# Reading nanobody mutants against a DUF1540 domain-containing protein

The target is a DUF1540 domain-containing protein from Eubacteriales.

Target sequence: MATLSCGVHSCAHNKEHHCCLESIKVGGSHAETSSQTNCKSFDERDGSMSSMNMEINPNMAIGCSAVNCMYNENQRCVSNYVDIEGQNSCTECSSFVPKGY

Starting nanobody, numbered sequentially along the chain: EVQLVESGGGVVQPGGSLRLSCAASGFTSRISNEYWYRQAAGIERELIASILYDGRKNYADSVKGRFTISRDNSENTMYLQMNSLRAEDTGLYYCVKKIFLPGPRGYGEEVWGQGTLVTVSS

Modelled complex:
């Protein structure tokens, strides 16, 4: 379980730099850098959707296929804090640190 | 215990330049990502620049080509060079450090400075 910081404002699940999903999945099974990861739970906001009854999830369950991350244990994130960032429609887990770093 | 102190803000005319500094004190980690955010009145904070622990830099489209992030690890200081300033750049500028500590359970923390005010007015 982790606190999730999310700077991907274009995601429909983003609220106040956090996420409203109960869990997310991080991709990047061959990642060697954070830029080769992504948030698989990203859903692009269509611009017409208003913020509804979505609530920020304070305890995020994070699945992760980026097995080269030092915080990956059995395809789950064991960090207490995870940061998701995005630029130019791309998402990445900026908390990714390769094993051995 | 980690503290961030911004400096370099002030009043400048459009087209001018400012250099912001963010000095970190206390223990830090080699695995840390550093950011500049800004906030204008009544608007959500905006991430404008970042420099990751591996040296990659990222910029918001609104500042690309005008702002440059850098850091000096020997001085534990991050910088934001702001050129060609515009009225819309007015706001409170925060430096942020996201620190990741190794261990059997990963530990991370997010530290914010108090902010330095930048005002661009004619």
């Amino acid at each position: 379980m982790a606190t999730l910081s999310c700077g991907v404002h274009s995601c429909a699940h983003n609220k106040e730099h956090h996420c409203c999903l109960e869990s997310i999945k991080v991709g990047g099974s061959h990642a060697e850098t954070s830029s080769q990861t992504n948030c698989k739970s990203f859903d692009e906001r269509d611009g017409s959707m208003s913020s509804m009854n979505m609530e920020i999830n304070p305890n995020m369950a994070i699945g992760c296929s980026a097995v080269n991350c030092m915080y990956n244990e059995n395809q789950r994130c064991v960090s207490n804090y995870v940061d998701i960032e995005g630029q130019n429609s791309c998402t990445e887990c900026s908390s990714f640190v390769p094993k051995g770093y | 215990e980690v503290q961030l102190v911004e400096s370099g803000g002030g009043v400048v005319q459009p087209g001018g330049s400012l250099r912001l500094s963010c000095a970190a004190s206390g223990f830090t980690s080699r695995i840390s990502n550093e950011y500049w955010y800004r906030q204008a009145a009544g608007i959500e904070r905006e991430l404008i620049a970042s420099i990751l622990y591996d040296g990659r830099k990222n910029y918001a489209d609104s500042v690309k080509g005008r702002f440059t992030i850098s850091r000096d690890n020997s001085e534990n200081t991050m910088y934001l060079q702001m050129n060609s300033l515009r009225a819309e750049d007015t706001g409170l500028y925060y430096c942020v450090k996201k620190i990741f500590l190794p261990g059997p359970r990963g530990y991370g923390e997010e530290v914010w400075g108090q902010g330095t005010l930048v005002t661009v007015s004619s």

Every structure and outcome here is computed rather than measured, with each effect judged by comparing predicted interfaces.

## 1. R30K

What happens when R30K exchanges one positive side chain for another in CDR1?

Result: Predicted affinity is essentially unchanged. Arginine and lysine both only graze target Y101, so the swap probably has little to disturb. Binder K98 gains a salt bridge to target E85 without evident benefit, and the starting nanobody remains the parent sequence.

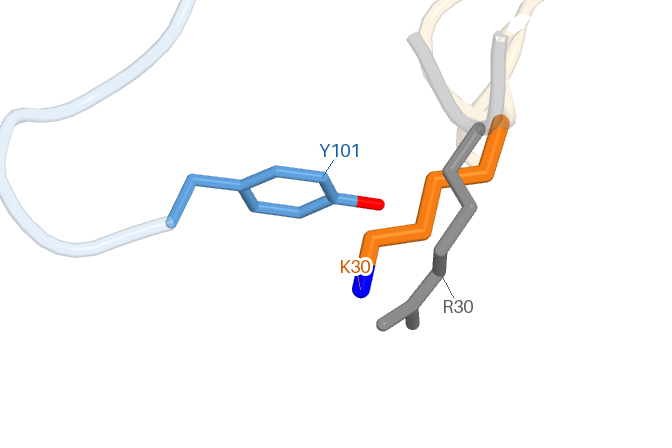
R30K beside target Y101, with the old side chain gray, the new one orange and the target blue. The close-ups each come from a single predicted structure, whose polar contacts are dashed; the text counts only contacts that most of the models share.

## 2. L52K

How does L52K, which puts a charge into CDR2, fare?

Result: The modelled interaction gets stronger. Leucine only brushes target S34, E85 and E92, whereas lysine forms a salt bridge with E85. That pairing plausibly outweighs the hydrogen bond lost between binder Y35 and target D83. This mutant becomes the parent sequence.

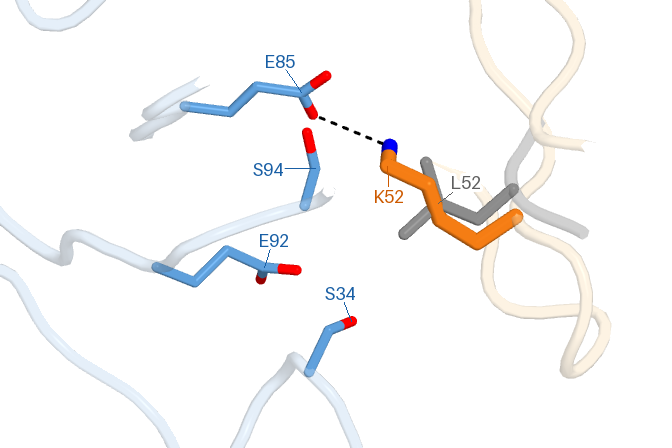
L52K with target S34, E85, E92 and S94.

## 3. Y35L

What does Y35L do in CDR1?

Result: Predicted affinity is lower. Tyrosine lies against target E85 and hydrogen-bonds to it, while leucine hardly reaches it. A wholly nonpolar side chain may suit this acidic spot poorly. Binder I31 also loses target V97, although new contacts form at target E16 and H17. The change is dropped.

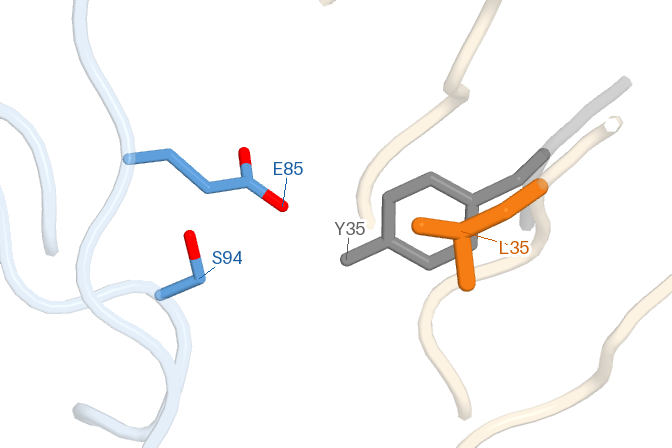
Y35L near target E85 and S94.

## 4. K57I

What follows when K57I removes a charge from CDR2?

Result: Predicted affinity rises. Neither residue makes a lasting contact with the target, so the contacts do not explain the gain. K57I joins L52K in the parent sequence.

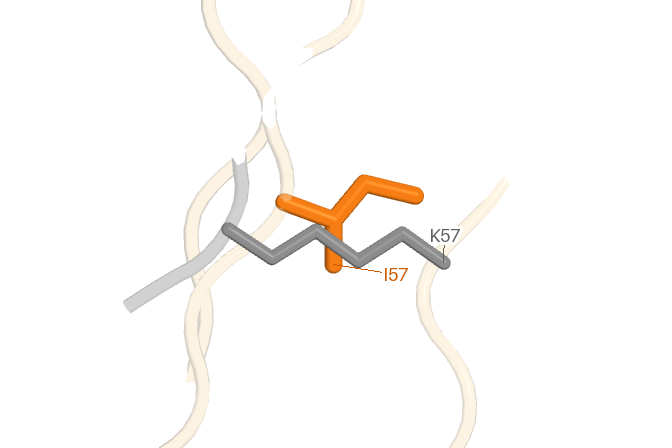
K57I, with no target residue near enough to draw.

## 5. I31P

How does the interface respond to I31P in CDR1?

Result: The modelled interaction becomes much weaker. Isoleucine rests against target V97 and Y101, but proline keeps only Y101. CDR3 packing also rearranges, with binder F100 leaving target Y81 and binder P102 leaving target M70. Proline's short, rigid ring may both cover the patch less well and distort the loop. I31 stays.

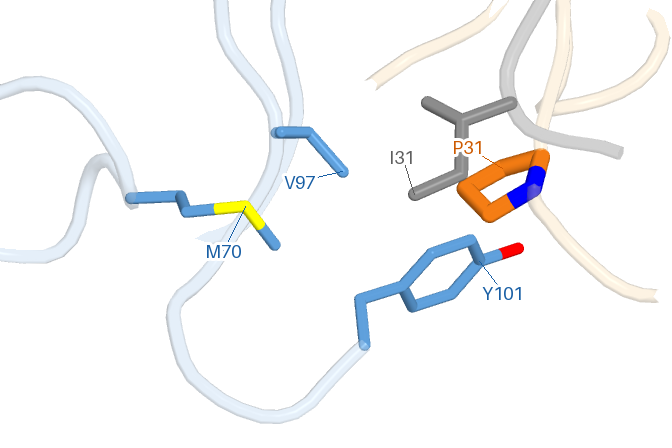
I31P with target M70, V97 and Y101.

## 6. Y35H+K52L

What comes of Y35H+K52L, which places histidine in CDR1 and returns leucine to CDR2?

Result: Predicted affinity is much higher. The hydrogen bond and salt bridge that these positions made with target E85 both disappear. Binder H35 sits at the fringe of target D83 and E85, L52 settles against target S94, and framework E44 meets target E16.

A compact polar ring may fit the acidic surface better, but neither change is tested alone in this parent, so the credit belongs to the pair. The parent sequence now differs from the start by Y35H+K57I.

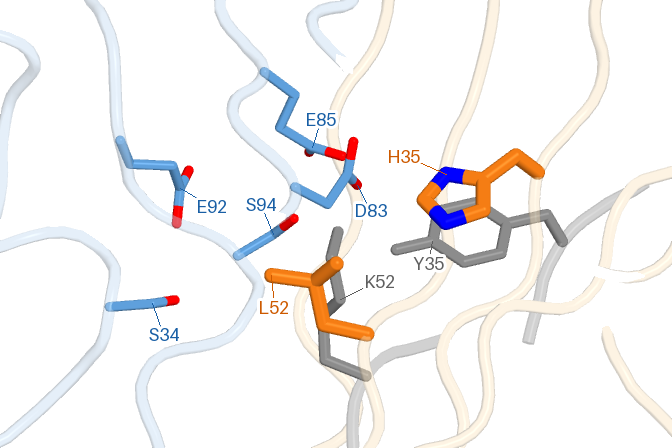
Y35H+K52L with target S34, D83, E85, E92 and S94.

## 7. N58M

What if N58M replaces a CDR2 amide with a longer, nonpolar side chain?

Result: Predicted affinity falls sharply. Asparagine hydrogen-bonds to target E85 and E92, while methionine merely lies along target E85, G86 and Q87. Binder L52 and D61 also lose their packing. These target carboxylates appear to prefer a hydrogen-bond donor to a greasy neighbor, and N58 is kept.

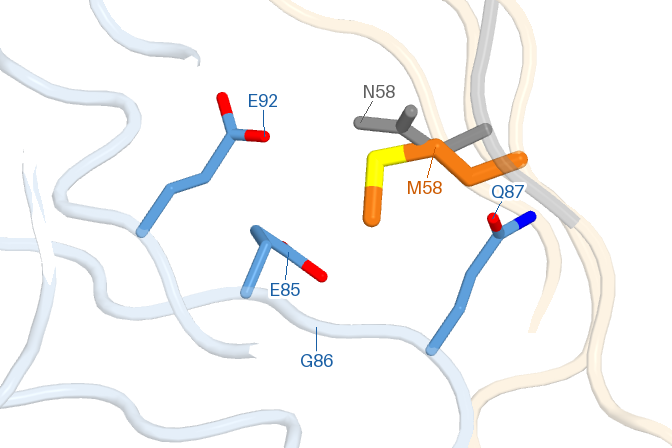
N58M with target E85, G86, Q87 and E92.

## 8. L52Y+K98N

How does L52Y+K98N, spanning CDR2 and CDR3, compare with the parent sequence?

Result: The modelled interaction is far weaker. In the parent, L52 touches target S94, while K98 forms a salt bridge with target D83, hydrogen-bonds to S5 and leans on Y81. The mutant cannot be placed reliably on the target. Lost charge pairing or crowding by tyrosine could be responsible, and neither change is retained.

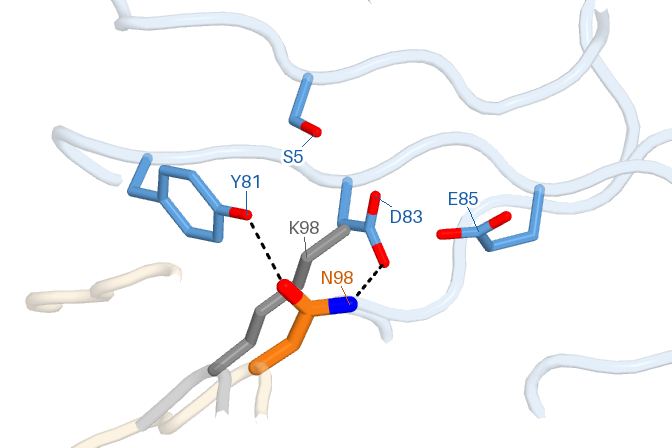
K98N with target S5, Y81, D83 and E85.

## 9. G108I

What is the effect of giving a CDR3 glycine a side chain through G108I?

Result: Predicted affinity drops steeply. The glycine backbone hydrogen-bonds to target N80, and with isoleucine no dependable binding arrangement emerges. This close approach may require glycine's small size or its unusual backbone freedom. The parent sequence stands.

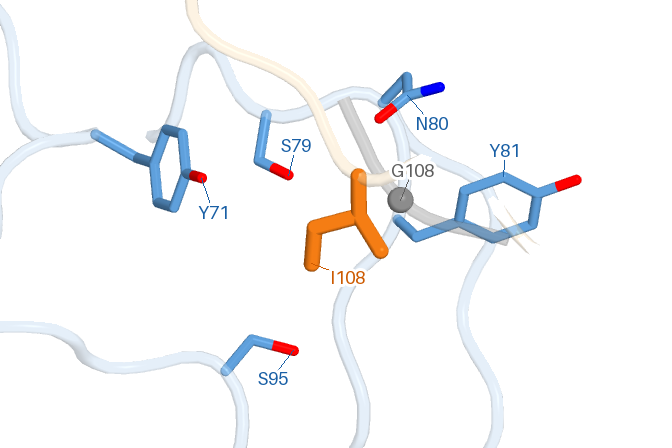
G108I with target Y71, S79, N80, Y81 and S95.

## 10. Y53R+Y107L

What happens when Y53R+Y107L replaces tyrosines in CDR2 and CDR3?

Result: The modelled interaction weakens greatly. Binder Y53 hydrogen-bonds to the backbone of target F96 and covers V97 and Y101. Arginine bonds to the target backbone at S94 and F96 but loses that packing. The nanobody shifts, and I31 and N33 lose their earlier contacts.

Position 107 makes only glancing contact either way. The missing ring at 53 is therefore a plausible cause, though this mutant does not isolate it. Both changes are discarded.

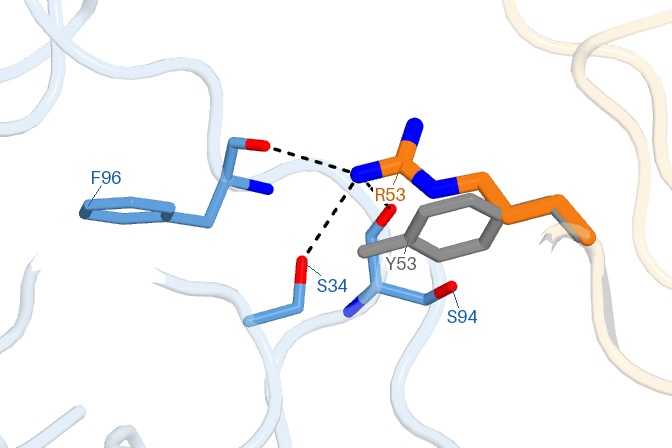
Y53R with target S34, S94 and F96, the old binder overlaid on the new pose.

## 11. G108T

How does a small polar residue fare in CDR3, with G108T?

Result: Predicted affinity is much lower. Where glycine brings its backbone up to target N80, threonine leaves the nanobody's placement uncertain. Threonine and isoleucine differ in polarity but both branch near the backbone, which suggests a problem of shape. G108 remains.

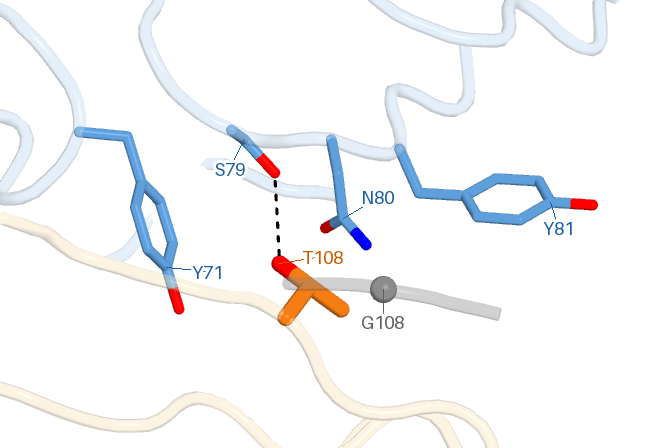
G108T with target Y71, S79, N80 and Y81.

## 12. G106Q+Y107L

What do the neighboring CDR3 changes G106Q+Y107L do together?

Result: The modelled interaction gets weaker. Binder G106 makes a backbone-to-backbone hydrogen bond with target N80. Glutamine instead bonds to target Y71 and rests against Y71 and S79, while position 107 stays peripheral. The new contacts may not repay the lost backbone bond, though Y107L could contribute. The pair is set aside.

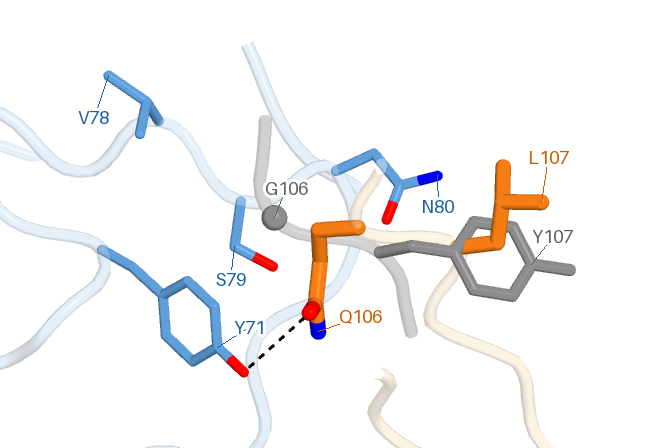
G106Q+Y107L with target Y71, V78, S79 and N80.

## 13. R56N

What follows from R56N, which shortens and neutralizes a CDR2 side chain?

Result: There is a large loss of predicted affinity. Arginine forms a salt bridge with target E92, hydrogen-bonds to S34 and presses against S35. The mutant yields no trustworthy complex, probably because asparagine lacks both the reach and the charge. R56 is retained.

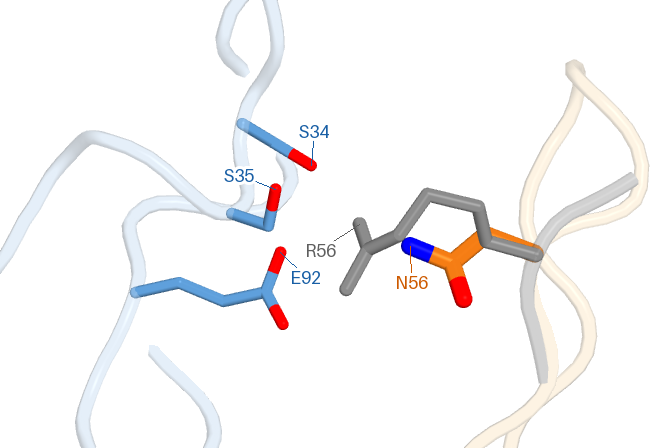
R56N with target S34, S35 and E92, the mutant overlaid on the earlier design's pose.

## 14. L52Q

How does a neutral polar side chain do in CDR2, with L52Q?

Result: The modelled interaction is much weaker. Glutamine trades leucine's packing against target S94 for a hydrogen bond to E85. Binder H35 and K98 also engage target E85, while binder E44 leaves target E16.

Lysine helped here when position 35 was tyrosine, so the preference may depend on charge and on neighboring residues. Extra bonds to target E85 evidently guarantee nothing, and L52 stays.

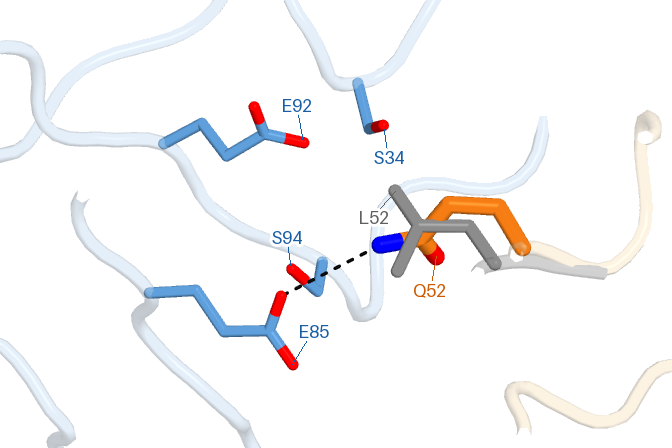
L52Q with target S34, E85, E92 and S94.

## 15. S50H+G106L

What if S50H+G106L enlarges small residues in CDR2 and CDR3?

Result: Predicted affinity is far lower. Histidine preserves serine's hydrogen bond to target E85, but binder N58 loses its own, and L47 and L52 lose their packing. Leucine at 106 touches target Y71 and gives up the backbone bond to N80. Added bulk at either site could be the cause, so the effects cannot be separated. Neither change is kept.

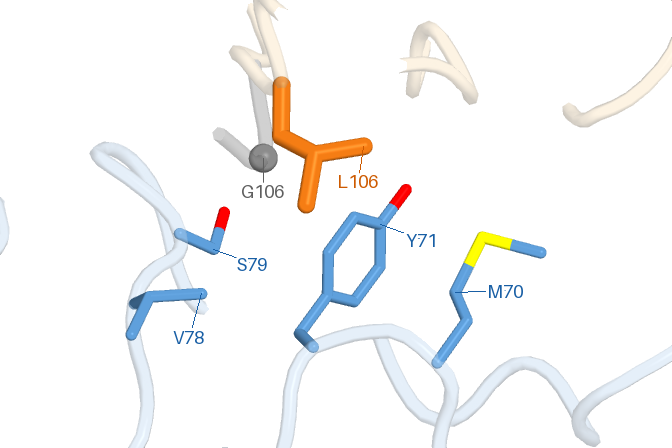
G106L with target M70, Y71, V78 and S79.

## 16. L101Y

What does an aromatic ring bring to CDR3 through L101Y?

Result: The modelled interaction weakens markedly. The backbone of binder L101 hydrogen-bonds to target Y71, whereas the new tyrosine finds no stable partner. The nanobody moves, I31 leaves target V97 and Y101, and binder N33 rearranges its bonds. The larger ring may keep CDR3 from seating as before. The parent keeps L101.

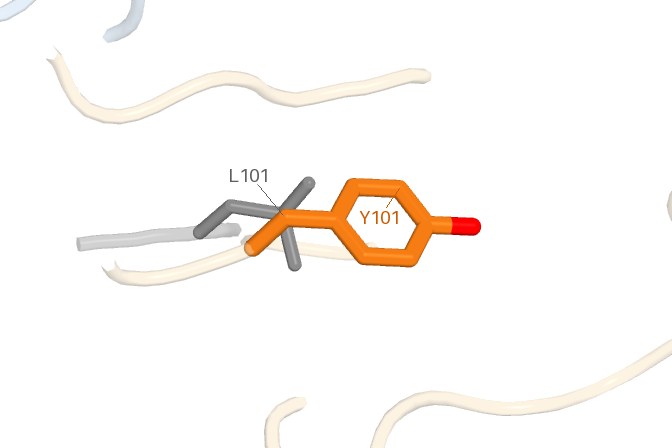
L101Y, with the old binder overlaid on the new pose and no target residue near enough to draw.

## What this target wants

The best-ranked design is mutant 6, which carries Y35H+K57I relative to the start and has much higher predicted affinity.

Final sequence: EVQLVESGGGVVQPGGSLRLSCAASGFTSRISNEHWYRQAAGIERELIASILYDGRINYADSVKGRFTISRDNSENTMYLQMNSLRAEDTGLYYCVKKIFLPGPRGYGEEVWGQGTLVTVSS

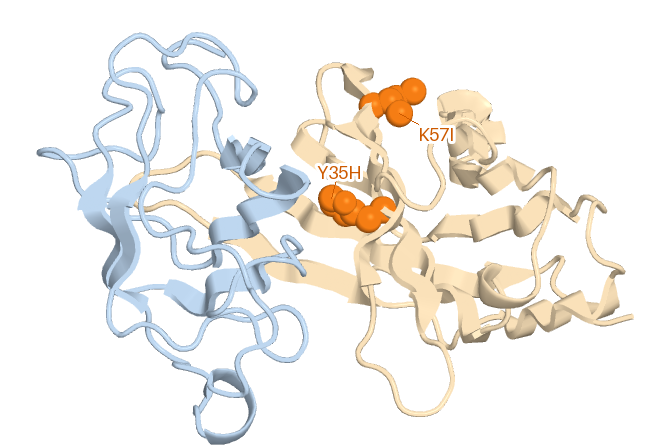
The whole final complex, with the target pale blue, the binder pale orange and side chains that differ from the start as orange spheres.

Opposite the target's acidic strand residues D83, E85 and E92, the predictions favor positive charges and hydrogen-bond donors: binder R56 and N58, supported by K98 and S50, which are changed only in pairs. They favor H35 together with L52 there, and isoleucine over lysine at 57 for reasons the contacts leave open.

Over target V97 and Y101, the preferred design places the hydrophobic side chain of I31 and the ring of Y53. Along target Y71 and N80, it uses the CDR3 backbone, with leucine at 101 and glycines at 106 and 108.

The predictions argue against proline at binder position 31, leucine at 35, glutamine at 52 alongside H35, a short neutral residue at 56 and methionine at 58. They also disfavor added bulk wherever the CDR3 backbone meets the target.